Mutating a minibinder against an acyl-homoserine-lactone synthase

A proline in a helix, flanked by aromatic residues, marks this site on an acyl-homoserine-lactone synthase from an unclassified Mesorhizobium. An 85-residue minibinder meets it mainly through the binder's second and fifth helices. All structures and binding changes here come from calculation, not experiment.

Target, possibly one domain of the enzyme: AATYLLGMEEGRVVTSARLIPTSEPHMVSEVFPHMCERTGVPRRPDWAEWTRTFVVPDKRATGLRGTLTQLCCAVMEYALDEGLSAVGGVQETYFMPHHGALKWHAEPLGMAREENGEWYIVAYIDVNEAALASVRKILGINHPLIVRRGVQRAFLRWPAHLEVAG

Starting binder and first lead: MSDFDLDDFEDLDDLADDDDDDDLNEALFDAFKNGDKEEAKSAIKDILRNKLRSGNPNARELLDEVRNGKIDSREFIVRFFEILA

The two are predicted to dock like this:
Amino acid sequence: AATYLLGMEEGRVVTSARLIPTSEPHMVSEVFPHMCERTGVPRRPDWAEWTRTFVVPDKRATGLRGTLTQLCCAVMEYALDEGLSAVGGVQETYFMPHHGALKWHAEPLGMAREENGEWYIVAYIDVNEAALASVRKILGINHPLIVRRGVQRAFLRWPAHLEVAG
Amino acid sequence: MSDFDLDDFEDLDDLADDDDDDDLNEALFDAFKNGDKEEAKSAIKDILRNKLRSGNPNARELLDEVRNGKIDSREFIVRFFEILA
């Protein structure tokens, strides 16, 4: 069961993230278990695997104030609201310094590996109020980014549809 | 971008710039995203110098392992990522 956060601009989806509880089959457990050699594959209902992140090409900017960071803020906001302890998964290594720039604590679960000229790592980020506050400060906002529409279900029991984040 | 020549990190100068850690992390993000290996190396050095100056024991252990030849570049970068928090 999966939850999607969708970033909308003028009726267009410009960014997204997918969250799956690690207590269910997920990308790392089914495809990349070998990338968790430091800690083992996470299998907890309060840890969410964050996948299928995209930012449309015209919204990909260098630096920390673009659409990617807004998505990160929305993911942290959602995770905190739903009582999650960690979010993470397989990701390109350049996300690691991005997390550091947001003052997020990210723990690598294994070694980085190269696939087709790109480097990947499995890492999980602690979910807490300080992490949300930090990314909000970087974005210069004081308000929630997530808008919830339709029937809402708790992540820890039943996956929920979310139409808009950020 | 995660494979660096570890010889470049064996002797870090304690006279490193007092650049803000926030600025260094942003520079590192940009360097990694753009594939700019020399800029990434420079940012990693500066971050490690700041962590050493602040007494971070994980940074000291990492550099000791580099000096003693006990770590390869792939393990180095993972350990470095861990101390960015």

1. The first mutant has tryptophan in place of binder Leu28, which rests on the target's Pro97 from helix 2. The swap is predicted to destabilize the complex greatly. No reliable binding mode emerges, perhaps because the indole is too bulky for the space beside the proline.

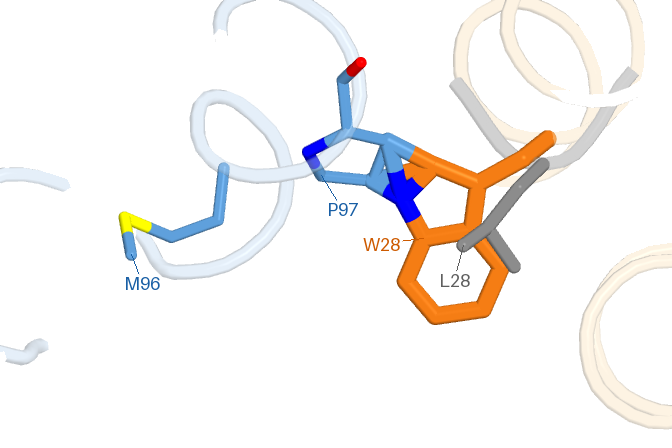
Tryptophan in place of Leu28 near target Met96 and Pro97, with the old side chain gray, the new one orange and target residues blue. Here and below, any dashes link polar atoms that lie close in one sampled model; the discussion ignores those that don't recur across predictions.

2. Next comes phenylalanine in place of the same Leu28, again facing target Pro97. This is computed to be unfavorable, though less so than tryptophan. The placement is again uncertain; a flat, rigid ring may fit poorly where a branched aliphatic chain sat.

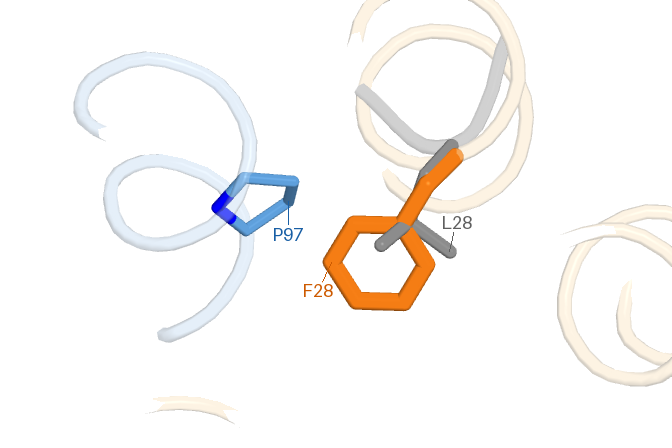
Phenylalanine in place of Leu28, overlaid on the earlier design's pose beside target Pro97.

3. Binder Glu26, also on helix 2, lies against target Leu64, and this mutant puts phenylalanine in its place. The calculation strongly favors it, and it becomes the current lead. The ring reaches the target's Gly63 and His98 as well as Leu64, probably covering a largely nonpolar patch that suited a carboxylate badly. Elsewhere, binder Ser2 gains a hydrogen bond to target Thr93.

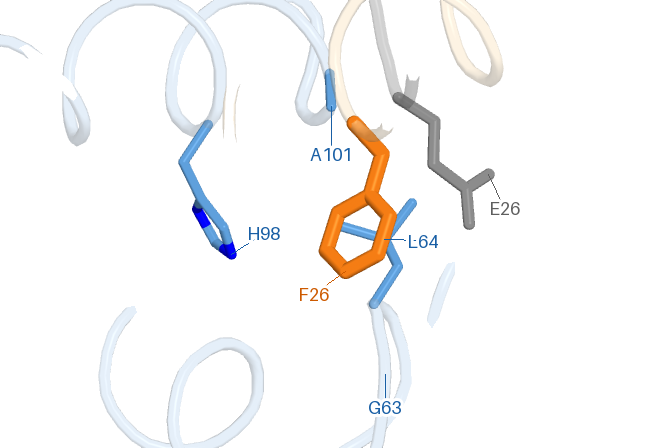
Phenylalanine in place of Glu26, with target Gly63, Leu64, His98 and Ala101.

4. At the binder's C-terminus, valine goes in place of Ala85, which touches target His105. The swap is predicted to be neutral and is not kept. Valine contacts the target's Met96, His99 and Ala106, and its backbone hydrogen-bonds to His105 and Ala106. Why these additions earn nothing is unclear.

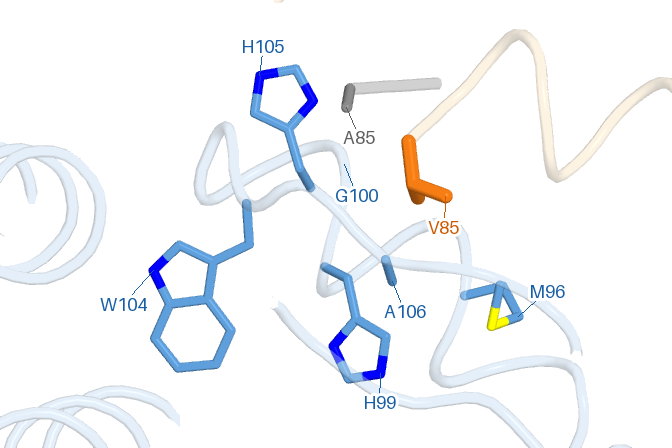
Valine in place of Ala85, with target Met96, His99, His105 and Ala106.

5. Near the other end, arginine in place of binder Asp3 reverses the charge of a loop residue that leans on target Trp119 in the current lead. The mutant is inferior by the score. Arginine only grazes Trp119, and Ser2 loses its hydrogen bond, while binder Met1 settles against target Thr93 and Trp119. The rearranged tail may simply fit less well.

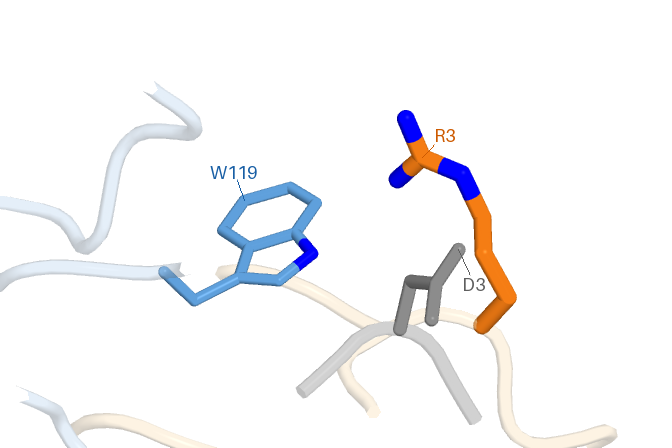
Arginine in place of Asp3, beside target Trp119.

6. Two binder swaps come together: leucine in place of Phe26, which covers target Gly63, Leu64 and His98, and leucine in place of Val78, which meets target Arg38, Pro108 and Met111 from helix 5. The pair is predicted to be deleterious. Leu78 keeps the same partners, whereas Leu26 no longer reaches His98. That loss is a plausible cause, but the two effects cannot be separated.

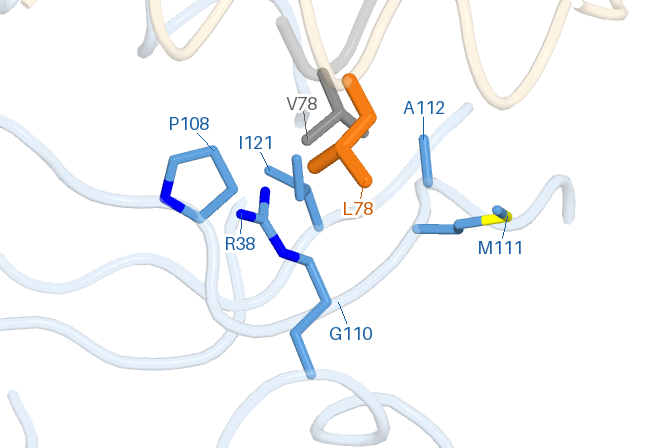
Leucine in place of Val78, with target Arg38, Pro108, Met111 and Ile121.

7. Binder Arg74, on helix 5, now only brushes target Met111. With asparagine in its place, the mutant is about level by the score, and the current lead stands. Asn74 skims target Met111 and Trp119, suggesting a peripheral position. The binder also loses the Ser2 hydrogen bond and the Asp3 contact, so neither seems essential.

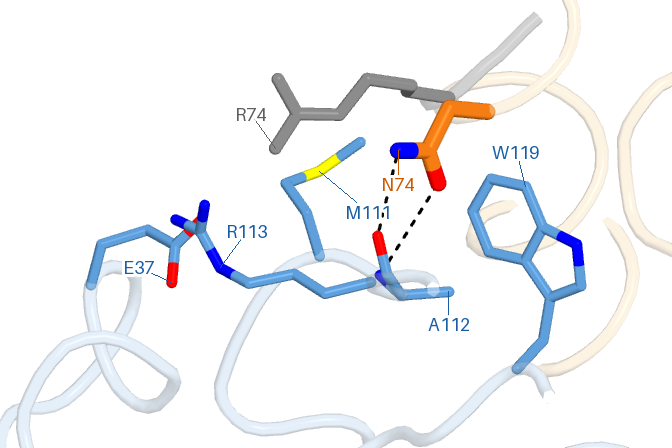
Asparagine in place of Arg74, with target Met111, Arg113 and Trp119.

8. A turn further along, tyrosine in place of binder Ile77 alters a residue that makes only glancing contact with target Ala112. The swap is computed to be highly unfavorable. Tyrosine finds no stable partner on the target. Binder Phe29 picks up target Phe95, and the same two N-terminal contacts disappear as in mutant 7. This hardly explains the penalty; the large ring may disturb the binder's own packing.

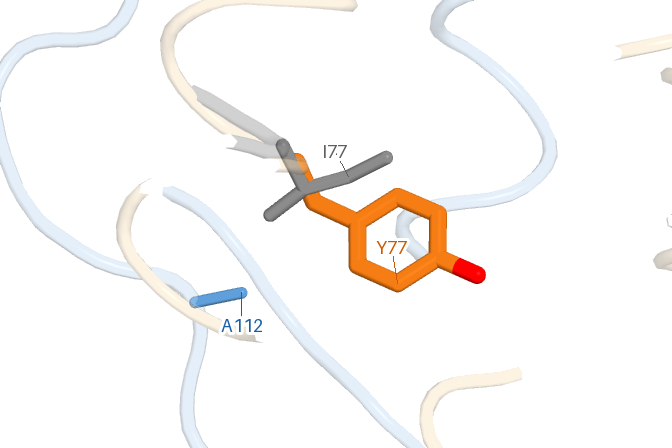
Tyrosine in place of Ile77, near target Ala112.

9. Both ends of the binder change: histidine in place of Ser2, which hydrogen-bonds to target Thr93 and touches Trp119, and glycine in place of Ala85, next to target His105. Together they are predicted to stabilize the complex, and both enter the current lead. His2 keeps serine's interactions and adds packing against Thr93, while Asp3 leaves Trp119. Gly85 merely grazes target Gly100, Lys103 and Trp104. The imidazole's larger surface could account for the gain, but neither swap is tested alone.

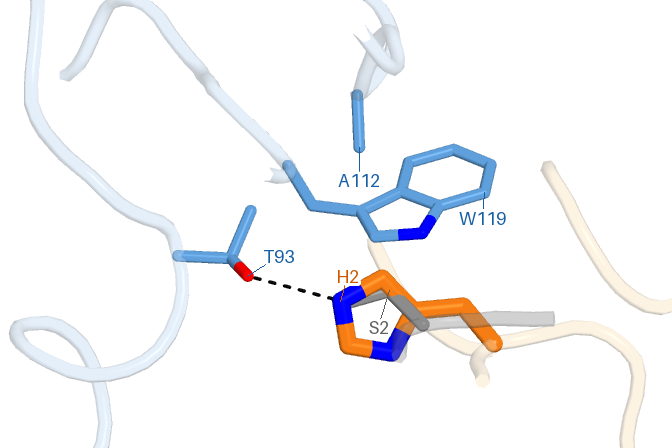
Histidine in place of Ser2, with target Thr93, Ala112 and Trp119.

10. Binder Phe81 spans the target's Thr93, Met96 and Ile121 from helix 5. Isoleucine in place of it is heavily disfavored by the calculation. Only the Met96 contact survives, and binder Glu75 and Val78 lose contacts too. Binder Arg74 moves onto target Trp119, near the like-charged Arg113, and binder Phe29 gains target Leu68. Isoleucine apparently lacks the reach to seat the helix as the ring does.

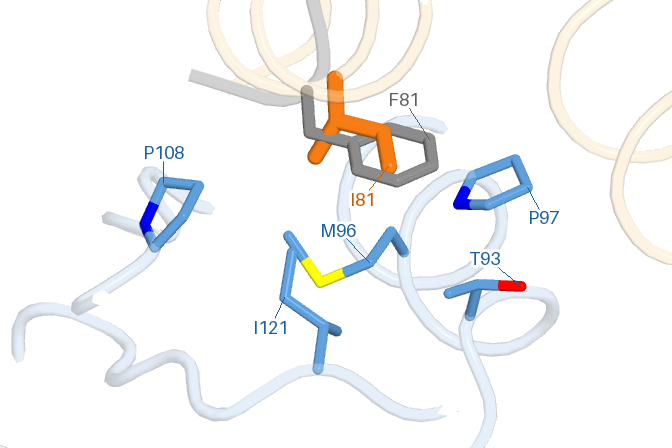
Isoleucine in place of Phe81, with target Thr93, Met96 and Ile121.

11. This mutant returns to the contact with target Pro97, with valine in place of binder Leu28. The swap is predicted to be severely deleterious. Valine still touches the proline, as binder Phe81 now does, but binder Phe32 slips off it and Val78 leaves target Arg38. Since both larger and smaller residues lose ground, leucine's particular shape probably matters, and valine is also a poorer helix former.

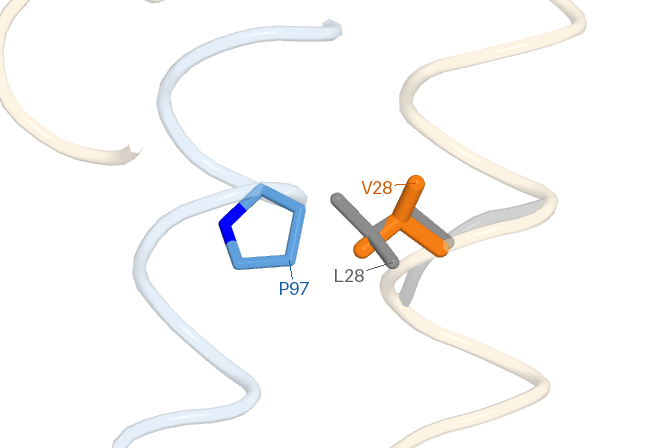
Valine in place of Leu28, against target Pro97.

12. Leucine in place of binder Arg74 sets a hydrophobic group where arginine skims target Met111. The calculation shows no real preference, so arginine stays. Leu74 packs against target Trp119, while binder Val78 loses target Arg38. With charged, polar and nonpolar residues performing alike, this position appears permissive.

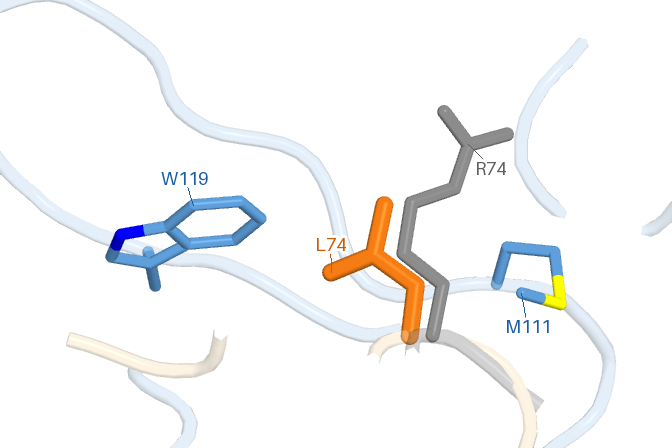
Leucine in place of Arg74, with target Met111 and Trp119.

13. The neighboring binder residue, Glu75, lies on target Met111, and here serine takes its place. The effect is computed to be negligible, leaving the current lead unchanged. Serine scarcely reaches the methionine, which suggests that neither the contact nor the charge contributes much.

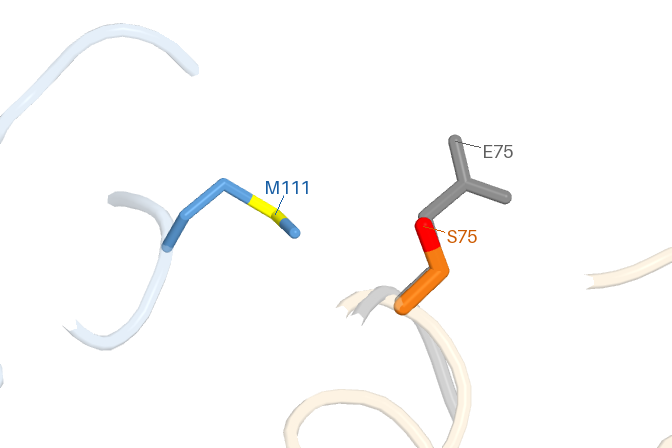
Serine in place of Glu75, near target Met111.

14. On binder helix 2, lysine goes in place of Phe29, which contacts target Tyr94, Pro97 and His98, and phenylalanine in place of Lys33, which lies along Tyr94. The exchange is predicted to destabilize the complex badly, and it yields no trustworthy docking. Putting a charge where a ring nestled among three target rings is the likelier culprit, although Phe33 may share the blame.

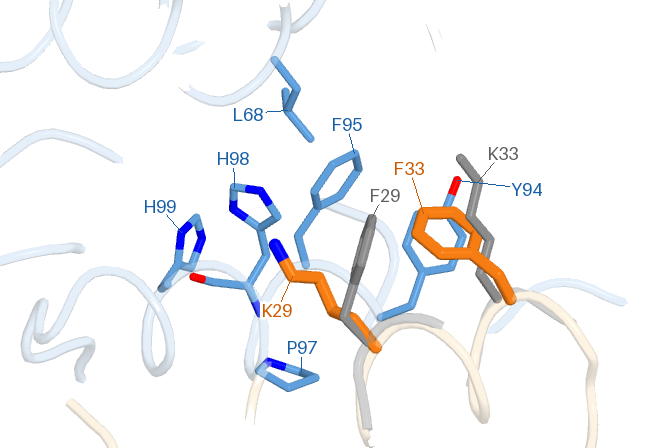
Lysine in place of Phe29 and phenylalanine in place of Lys33, overlaid on the earlier design's pose with target Tyr94, Pro97 and His98.

15. Binder Glu82 forms a salt bridge with target Arg38 and touches Pro108, but also sits near the target's acidic Glu107. Asparagine in place of it is predicted to be neutral and is not adopted. The amide keeps Pro108 and hydrogen-bonds to Glu107, while the salt bridge and binder Val78's contact with Arg38 vanish. Relief of repulsion may offset the lost attraction.

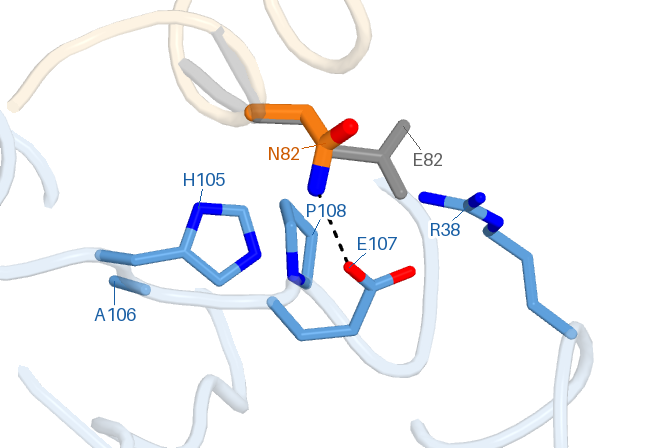
Asparagine in place of Glu82, with target Arg38, Glu107 and Pro108.

16. This mutant combines tyrosine in place of binder Phe32, which covers target Tyr94 and Pro97, with glutamine in place of binder Glu75, on target Met111. It is disfavored by the calculation. Gln75 keeps its contact, but Tyr32 holds only Tyr94, and binder Phe81 loses target Ile121. Since position 75 tolerates serine, suspicion falls on the added hydroxyl, though the pairing leaves this unproven.

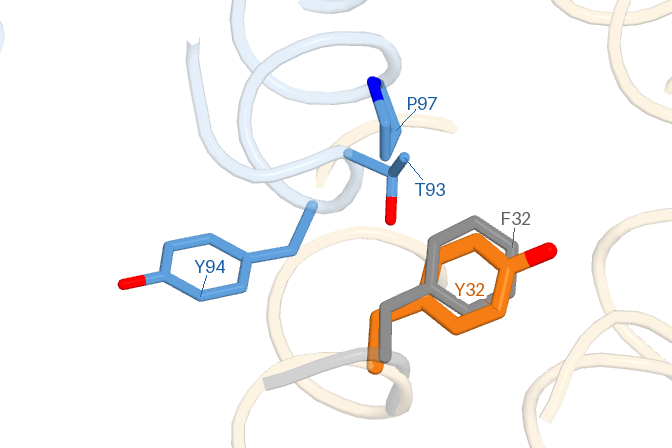
Tyrosine in place of Phe32, with target Thr93, Tyr94 and Pro97.

17. Glutamate in place of binder Asp22 lengthens a helix 2 side chain that forms a salt bridge with target Lys103. The swap is predicted to be beneficial and joins the current lead. Glu22 gives up the salt bridge and lies against target Leu64 and Ile138. The extra methylene presumably allows packing worth more than the ion pair, and glutamate also suits a helix better.

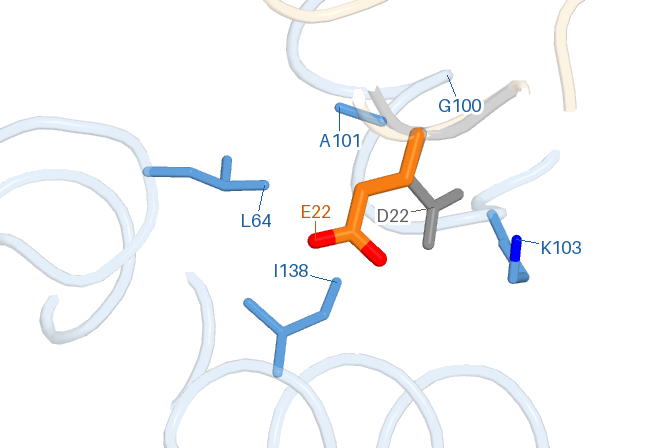
Glutamate in place of Asp22, with target Leu64, Lys103 and Ile138.

The best design overall carries His2, Glu22, Phe26 and Gly85. It is far superior to the start by the score, and its interface is predicted with confidence.

Final binder: MHDFDLDDFEDLDDLADDDDDEDLNFALFDAFKNGDKEEAKSAIKDILRNKLRSGNPNARELLDEVRNGKIDSREFIVRFFEILG

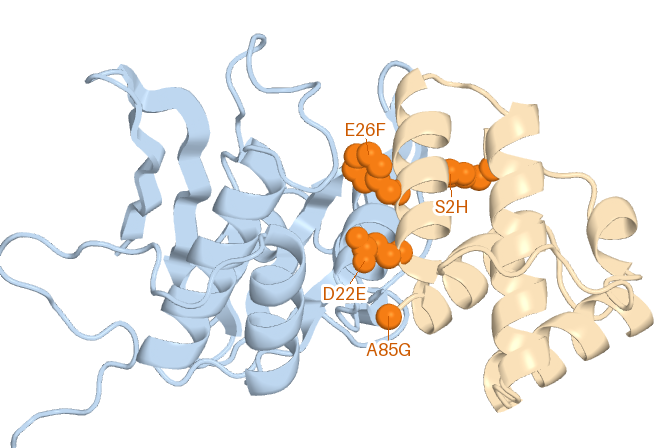
The final complex, with the target pale blue, the binder pale orange and side chains that differ from the start as orange spheres.

For this target, the predictions favor a closely fitted nonpolar surface around its Pro97. On binder helix 2, that means leucine at 28 and phenylalanine at 26, over target Gly63, Leu64 and His98. Paired swaps suggest keeping phenylalanine at 29 and 32 too, against target Tyr94 and Pro97. On helix 5, they favor phenylalanine at 81, spanning target Thr93, Met96 and Ile121, and isoleucine over tyrosine at 77.

At the binder's edges, the predictions prefer glutamate to aspartate at 22, and histidine at 2 when paired with glycine at 85. Positions 74, 75, 82 and 85 accept the alternatives tried singly, and salt bridges appear negotiable. The calculations argue against resizing Leu28, shrinking Phe81, placing arginine at 3, or bringing charge into the aromatic cluster on helix 2.